The antibody fragment in this design run covers a patch of strands and loops on YqfC, a sporulation protein from Clostridia. The patch mixes tyrosines and isoleucines with charged arginines and glutamates.

The target, which may be one domain of the protein: MSWEPKKTAVSALGLPRDVILGDVLISFVGRSQVNVENYRSILIYTDTLIKLQARNCKVVIHGARLKIDYYTAEEMKITGQVGSLEFET

The starting antibody Fv: VH: EVQLQQSGPELVKPGASVKISCKASGYDITESIMNWVKQSHGKSLEWIGDILPSVDLTSYNQKFKARATLTVDKSSSTAYMELRSLTSEDSAVYYCVKISFDVDRGELIAVWGTGTTVTVSS VL: DIVMTQSPASLAVSLGQRATISCRASKSVTHRGRNKLHWYQQKPGQPPKLLIYLASKLHSGVPVRFSGSGSGTDFTLNIHPVEEEDVATYYCQHRGPTQLTFGSGTKLEIK

Predicted structure:
């Protein structure tokens, strides 16, 4: 069993793992909506390509008519016709 | 250390416009969302809108959308808020506020500007 | 749109005692266990300063006598023990998809 004290403490206390660990969280509503939490910055924003910097990777979203519907310091909602999502290191 | 230095007090007439500056130091102004907030006479704070300069995105409170314009001059690291068609109800202190989230620490960061008092005289 | 209601509007507390300030949101501000509710302190003549973020986490440099709790729609800021320097107005704040909203404020005085 390989435990990192930070991850173990988070689980034991019942705290949300993504809040403590900073992992990017990505959720979809079909291919029409992508929600992203815990991003650091927006690297590229066009109607066919959105590229985000996350803690340990870049998130690359390809599609058509892509739009950042809203954003906050913590999350964003992307709408449009999502074609693919990939991770770059 | 992050600091937001705002322009000095403004005394303006009804119907005029005002443009308030907010000079950022200690970070790259393009990296974070810059918010603008109005505080009327010790009352609750009202959000005017925000700007994310790296991708030219703005959001506005609908109450202010017709009269407010948010911009950033990246070369001078200065954010601006212009408010048009002023009335006495616009007399207030206006703040710029850098709001960001440190993903590694899971920490929200809010740095407030020094404030700019606007007085609209009848 | 979310309405943030604070109570009381003002309170007076003796030095060394506990001050309790409530914030109620008209809709839940909890998403996947993350309480998107923050507390600010504004001393007279100064800009607001962040005290507590995500309902219960202390901002760097904030004394441990400040604490926050709550989830969903009901949140509490506690100050114990109250000190002279805590005379201020306290605001809760939430950022939603379309707007950023502050509570009406609670003024703390020493009696």

All structures and effects on binding here are computed, and none has been tested by experiment. Residues are numbered sequentially along each chain, without an antibody numbering scheme.

At the start, the first and second heavy-chain loops gather around the target's Tyr71, while the third reaches Arg40 and Arg55. The light chain meets the target around Glu37, Tyr70 and Glu75. Each round mutates the working design, meaning the best one so far, and is compared with it.

Round 1 is heavy-chain p.Leu57Pro + p.Phe101Tyr with light-chain p.Gly33Ser: a far worse predicted binder. Heavy-chain Leu57 normally rests against the target's Tyr45, Ile68 and Tyr71, and its backbone hydrogen-bonds to Tyr71. Proline could disrupt that arrangement, but the mutant cannot be placed reliably on the target, so the cause stays open.

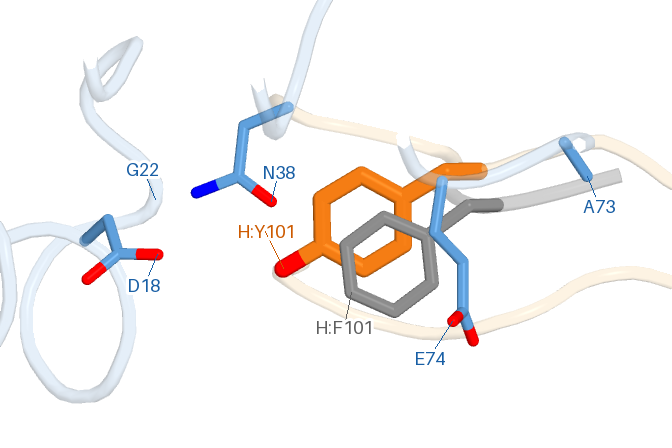
Heavy-chain p.Phe101Tyr, with the old side chain gray, the new one orange, and target residues including Asn38, Ala73 and Glu74 blue. In every panel, a dashed line is a polar contact in that particular model; the text follows the consensus of the predictions, so the two can differ.

Once round 2 introduces heavy-chain p.Val55Trp + p.Ile99Trp, the antibody becomes a weaker binder in the model. Trp55 keeps valine's contacts with the target's Ile42 and Tyr45, adds Leu43 and Ile44, and hydrogen-bonds to the Ile42 backbone. Trp99 still only grazes target Ala73. Heavy-chain Leu52 loses Ile42, so the added bulk may displace a useful neighbor.

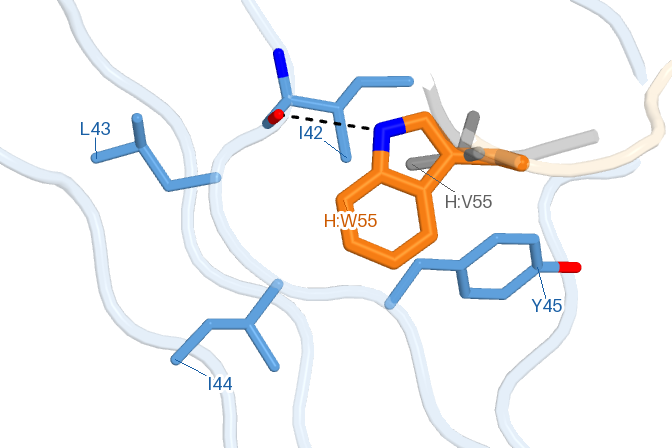
Heavy-chain p.Val55Trp beside target Ile42, Leu43, Ile44 and Tyr45.

For round 3, heavy-chain p.Val55Ile + p.Val103Ile with light-chain p.Pro97Val, the model expects binding to fall. Every mutated position keeps its partners, and heavy-chain Ile103 also reaches the target's Arg55. The contacts do not explain the loss.

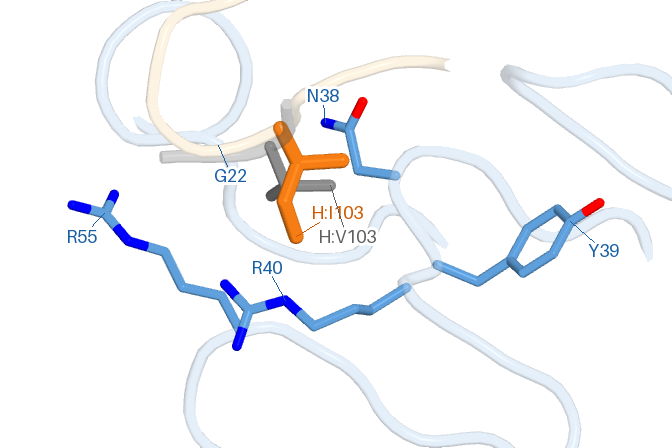
Heavy-chain p.Val103Ile near target Asn38, Arg40 and Arg55.

Round 4 tries heavy-chain p.Asp104Gly with light-chain p.Val29Ala + p.Asn35Gln: a worse binder, by prediction. Heavy-chain Asp104 forms salt bridges with the target's Arg40 and Arg55, and glycine has no side chain to offer them. Neither light-chain position contacts the target steadily, which makes the missing negative charge the likeliest cause.

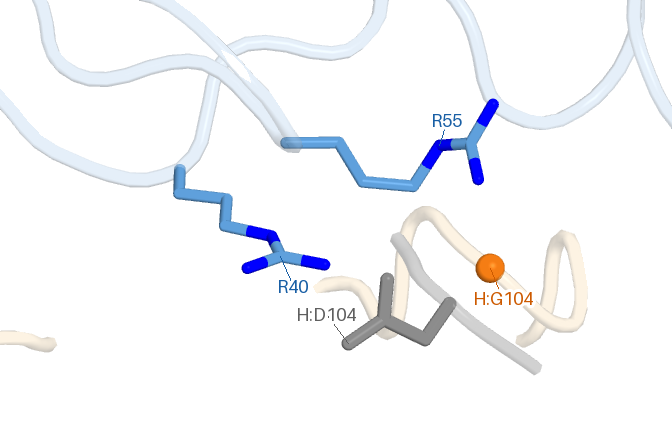
Heavy-chain p.Asp104Gly with target Arg40 and Arg55.

With heavy-chain p.Ile33Phe and light-chain p.Arg95Thr introduced in round 5, the modelled grip weakens. Phe33 keeps the target's Tyr71 but loses Thr72. The short Thr95 still meets Thr72 but gives up arginine's hydrogen bond to the Tyr71 backbone. Either loss along this stretch could contribute.

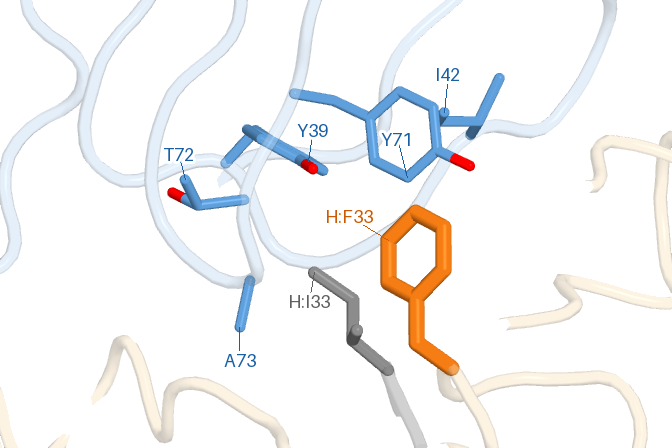
Heavy-chain p.Ile33Phe near target Tyr71, Thr72 and Ala73.

For heavy-chain p.Leu52Met + p.Ile99Val + p.Ser100Asn, in round 6, binding is expected to rise. Met52 lies against the target's Ile42 and Tyr71, as leucine does. Val99 and heavy-chain Ile33 now settle against target Ala73, while position 100 stays at its fringe. A flexible methionine and a smaller valine may let the loops seat more closely, though no mutation is tested alone. All three enter the working design.

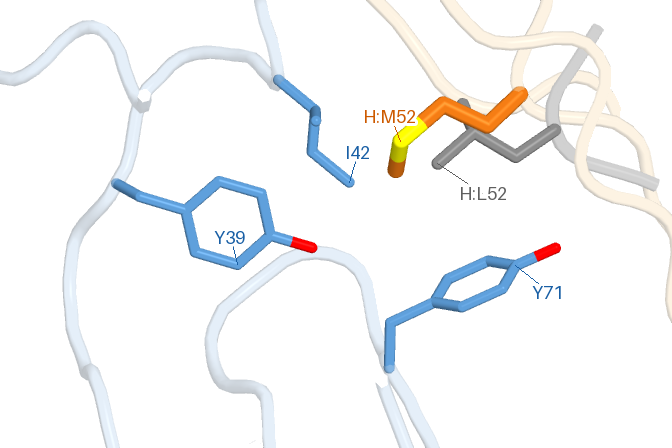
Heavy-chain p.Leu52Met among target Tyr39, Ile42 and Tyr71.

Round 7 brings heavy-chain p.Phe101Trp with light-chain p.Arg34Lys + p.Gln99Thr: a better predicted binder. Trp101 keeps the target's Asn38 and Glu74, adds Ala73, and hydrogen-bonds to Asn38. Its broader ring carries an NH that phenylalanine lacks, which plausibly suits this partly polar spot. Light-chain Lys34 retains the salt bridge to target Glu37 but drops the bond to Asn38, and Thr99 makes no steady contact. The three mutations are carried forward together.

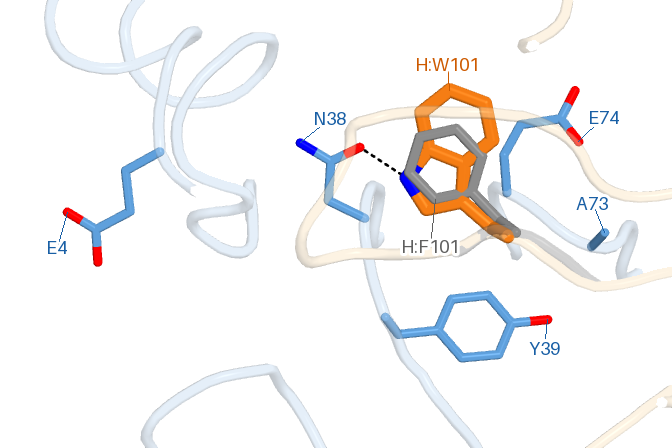
Heavy-chain p.Phe101Trp beside target Asn38, Ala73 and Glu74.

Once heavy-chain p.Leu57Asp + p.Asp104Gly and light-chain p.Gly96Pro arrive in round 8, predicted binding becomes far weaker. Asp57 hydrogen-bonds to the target's Tyr71 but abandons Tyr45 and Ile68, a greasy surface that probably suits a charge poorly. The salt bridges from heavy-chain position 104 also vanish, and the antibody shifts on the target.

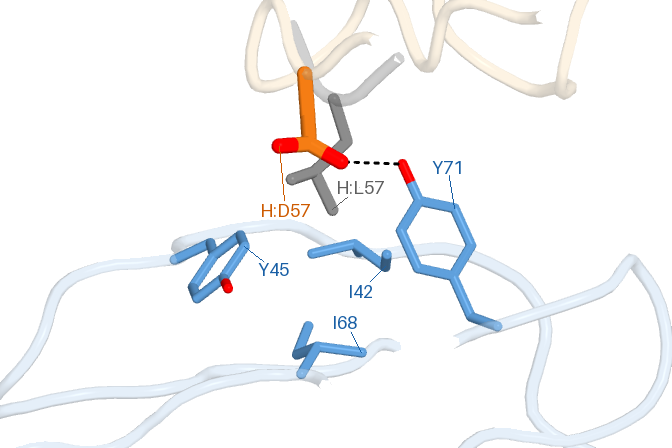
Heavy-chain p.Leu57Asp with target Ile42, Tyr45, Ile68 and Tyr71.

For round 9, heavy-chain p.Val103Phe with light-chain p.Arg95Glu, the model expects binding to fall sharply. Phe103 gains the target's Gly22 and Asn38 but leaves Arg55, and Glu95 loses the bond to the Tyr71 backbone. Heavy-chain Trp101 also parts from Asn38, and Asp104 from Arg40, suggesting that the new ring crowds its own loop.

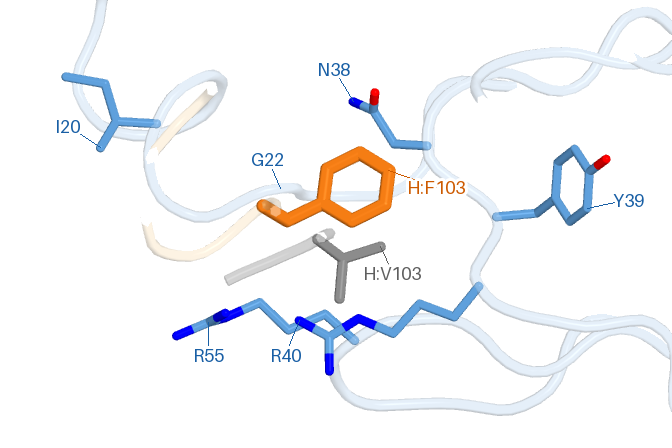
Heavy-chain p.Val103Phe near target Gly22, Asn38, Tyr39, Arg40 and Arg55.

Round 10 is light-chain p.Arg32His + p.Lys57Leu: essentially no change in predicted binding. His32 stays against the target's Asn35 and Glu37, without arginine's salt bridge to Glu37 or hydrogen bond to Ser27. Light-chain position 57 has no steady partner. Those polar links appear dispensable, but neither mutation is kept.

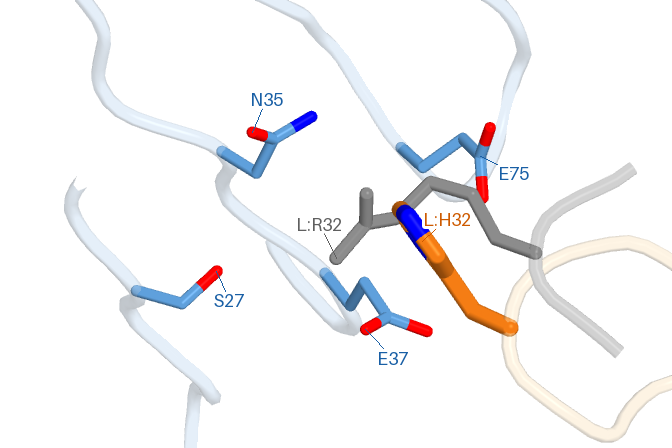
Light-chain p.Arg32His beside target Ser27, Asn35 and Glu37.

When round 11 introduces heavy-chain p.Leu57Val with light-chain p.Lys34Tyr, the antibody is predicted to become a weaker binder. Val57 keeps the target's Tyr45 and Tyr71 but falls short of Ile68, so length may matter here as well as hydrophobicity. Tyr34 meanwhile trades the salt bridge to target Glu37 for contact with Pro16, and the effects cannot be separated.

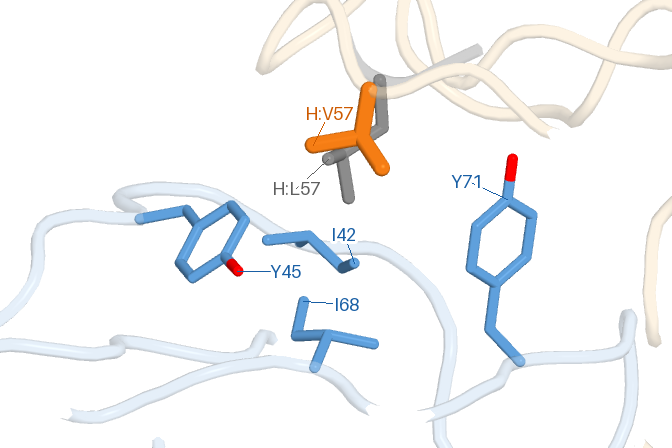
Heavy-chain p.Leu57Val near target Tyr45, Ile68 and Tyr71.

For heavy-chain p.Thr58Ser + p.Val103Asp with light-chain p.Pro97Met, in round 12, computed binding falls. Asp103 gains a salt bridge to the target's Arg40 and a hydrogen bond to the Arg55 backbone, while the other mutated positions keep their contacts. However, Asp103 leaves target Tyr39, and heavy-chain Trp101 loses Ala73 and its bond to Asn38. The new charge pair may not repay the disturbed fit.

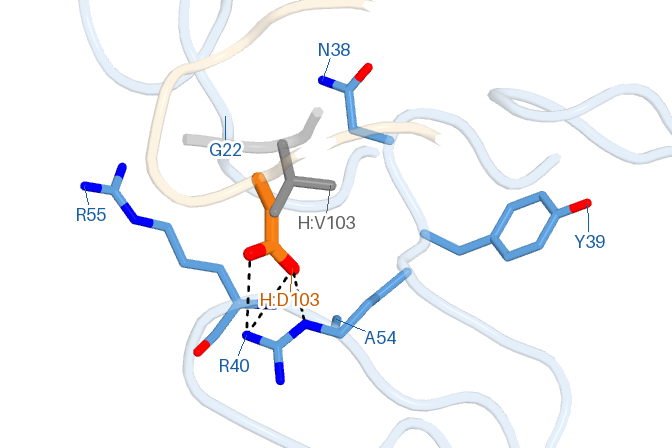
Heavy-chain p.Val103Asp among target Tyr39, Arg40 and Arg55.

Round 13 tries heavy-chain p.Ile33Asn + p.Asp104Thr: a far worse binder in the model. Ile33 spans the target's Tyr71, Thr72 and Ala73, whereas polar asparagine only brushes Tyr71. Neutral Thr104 cannot form salt bridges and hardly reaches target Arg55. Losing a hydrophobic anchor and a charged one together probably explains the size of the drop.

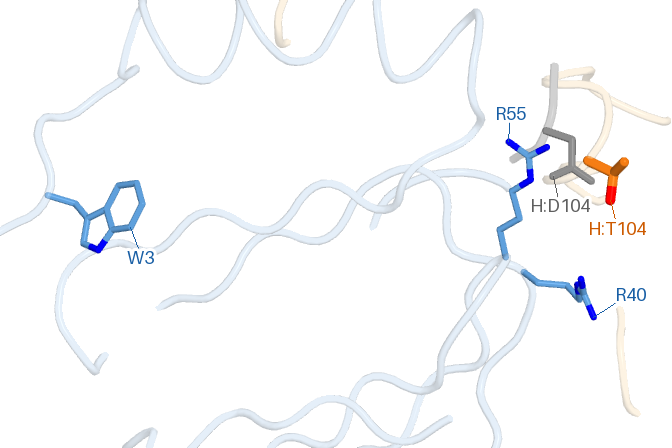
Heavy-chain p.Asp104Thr with target Trp3, Arg40 and Arg55.

Once round 14 adds heavy-chain p.Asn100Asp and light-chain p.Lys34Leu + p.Arg95Asn, modelled binding becomes much weaker. Asp100 remains marginal, Leu34 loses the target's Glu37, and Asn95 gives up the Tyr71 backbone bond and only skims Thr72 and Glu74. The whole antibody shifts. Every replacement of light-chain Arg95 accompanies a decline, though always alongside other mutations.

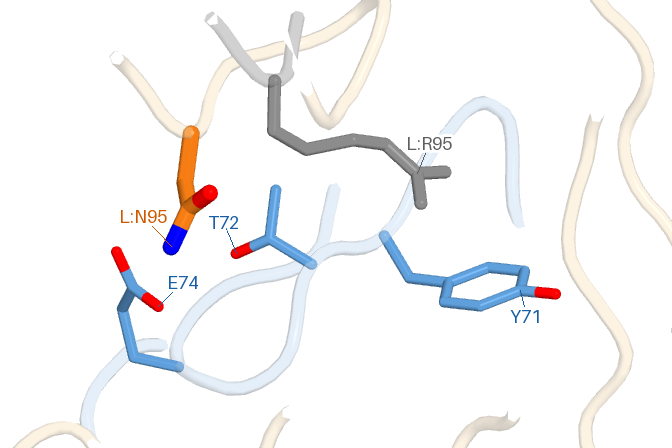
Light-chain p.Arg95Asn near target Tyr71, Thr72 and Glu74.

For round 15, heavy-chain p.Ser54Asp + p.Asp104Asn, the model expects binding to drop. Asn104 has nearly the shape of aspartate and still touches the target's Arg55, but the salt bridges are gone, which points to charge as the useful feature. Asp54 also loses serine's hydrogen bond to the target's Ile42 backbone and may share the blame.

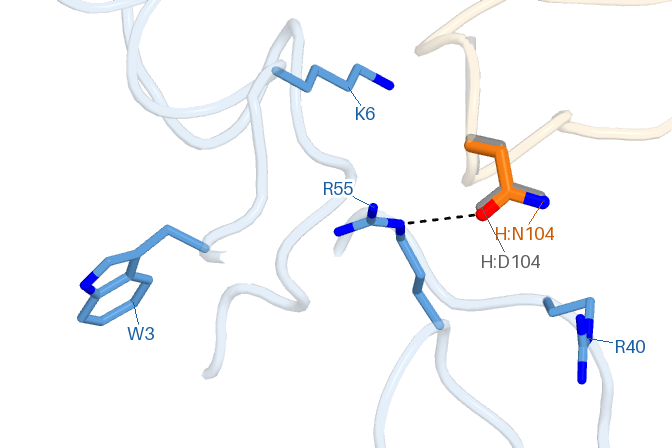
Heavy-chain p.Asp104Asn beside target Arg40 and Arg55.

Round 16 is heavy-chain p.Ile33Met + p.Asp50Val + p.Met52Phe: about the same predicted binding. Met33 preserves isoleucine's contacts, while Val50 loses the hydrogen bond to the target's Tyr71. Phe52 adds target Ser41 and bonds to Tyr71 through its own backbone, perhaps making up the difference. The working design stays as it is.

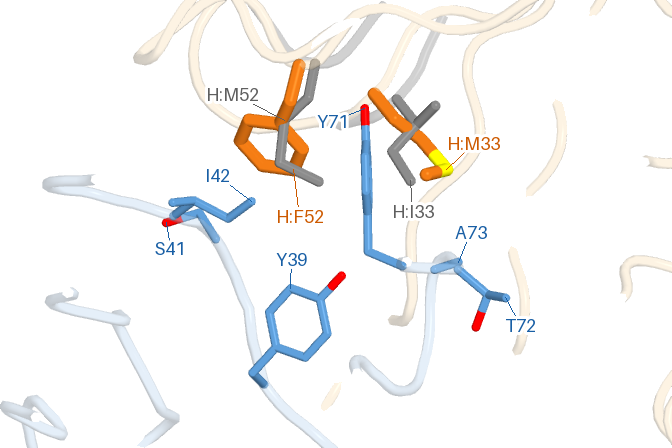
Heavy-chain p.Ile33Met + p.Met52Phe among target Ser41, Ile42, Tyr71, Thr72 and Ala73.

With heavy-chain p.Asp50Val + p.Thr58Tyr in place for round 17, the antibody becomes a far weaker predicted binder. Val50 again loses its hold on the target's Tyr71, which position 58 only grazes before and after. The contrast with round 16 could reflect missing compensation from heavy-chain Met33 and Phe52, or a cost of the bulky Tyr58.

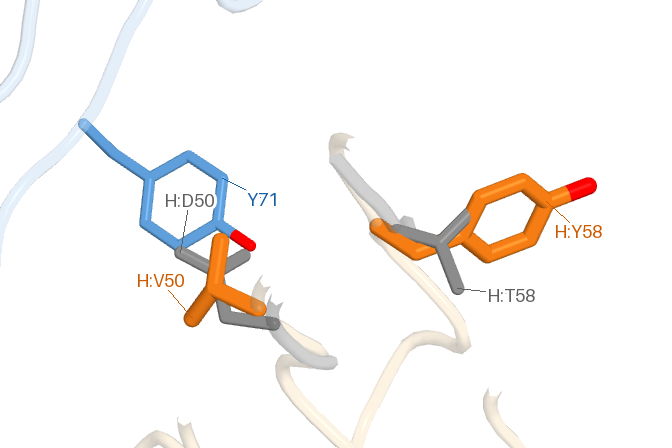
Heavy-chain p.Asp50Val + p.Thr58Tyr with target Tyr71.

For round 18, heavy-chain p.Asp56Gly with light-chain p.Thr30Ile, the model expects binding to rise. Neither position steadily contacts the target before or after. Elsewhere, heavy-chain Val103 gains target Asn38, while light-chain Lys34 and Lys36 lose their salt bridges to Glu37 and Glu75. The contacts do not explain the gain, although glycine might relax its loop. Both mutations are kept.

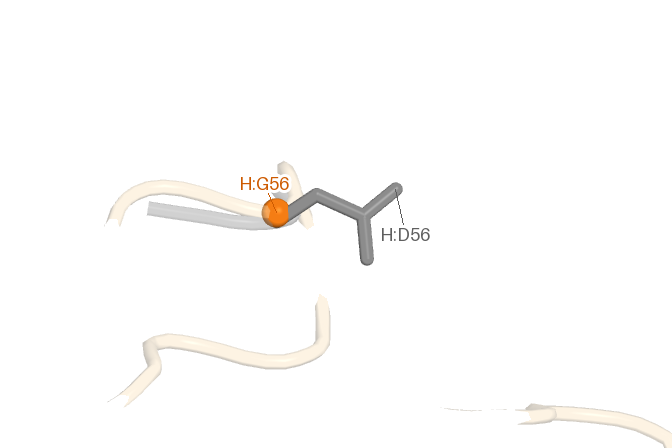
Heavy-chain p.Asp56Gly, with no target residue close enough to draw.

The best design combines rounds 6, 7 and 18: heavy-chain p.Leu52Met + p.Asp56Gly + p.Ile99Val + p.Ser100Asn + p.Phe101Trp and light-chain p.Thr30Ile + p.Arg34Lys + p.Gln99Thr. It is predicted to bind far better than the start, with a confidently modelled interface.

Its sequence: VH: EVQLQQSGPELVKPGASVKISCKASGYDITESIMNWVKQSHGKSLEWIGDIMPSVGLTSYNQKFKARATLTVDKSSSTAYMELRSLTSEDSAVYYCVKVNWDVDRGELIAVWGTGTTVTVSS VL: DIVMTQSPASLAVSLGQRATISCRASKSVIHRGKNKLHWYQQKPGQPPKLLIYLASKLHSGVPVRFSGSGSGTDFTLNIHPVEEEDVATYYCQHRGPTTLTFGSGTKLEIK

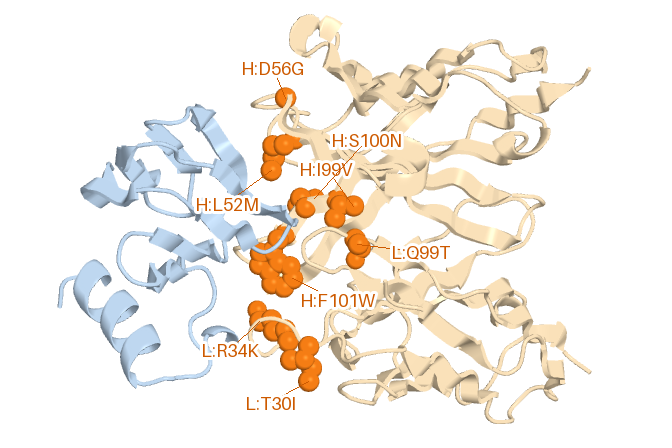
The final complex, with the target pale blue, the binder pale orange, and side chains that differ from the start as orange spheres.

The predictions favor a binder that surrounds the target's Tyr71 and nearby Ile42, Tyr45 and Ile68 with fitted hydrophobic side chains. On the heavy chain, that means isoleucine or perhaps methionine at 33, methionine at 52, valine at 55 and leucine at 57, supported by hydrogen bonds from Asp50 and Ser54. They also favor a negative charge at heavy-chain 104 for the target's Arg40 and Arg55, a compact valine at 103, and a tryptophan at 101 spanning target Asn38, Ala73 and Glu74. On the light chain, Arg95 beside target Thr72 looks worth keeping, while the salt bridges to Glu37 and Glu75 seem more negotiable.

Because the mutations come in groups, each preference is an inference. With that caveat, the predictions argue against neutralizing heavy-chain Asp104, putting proline, a charge or a shorter side chain at heavy-chain 57, and enlarging heavy-chain 55 or 103, where new contacts can come at a neighbor's expense.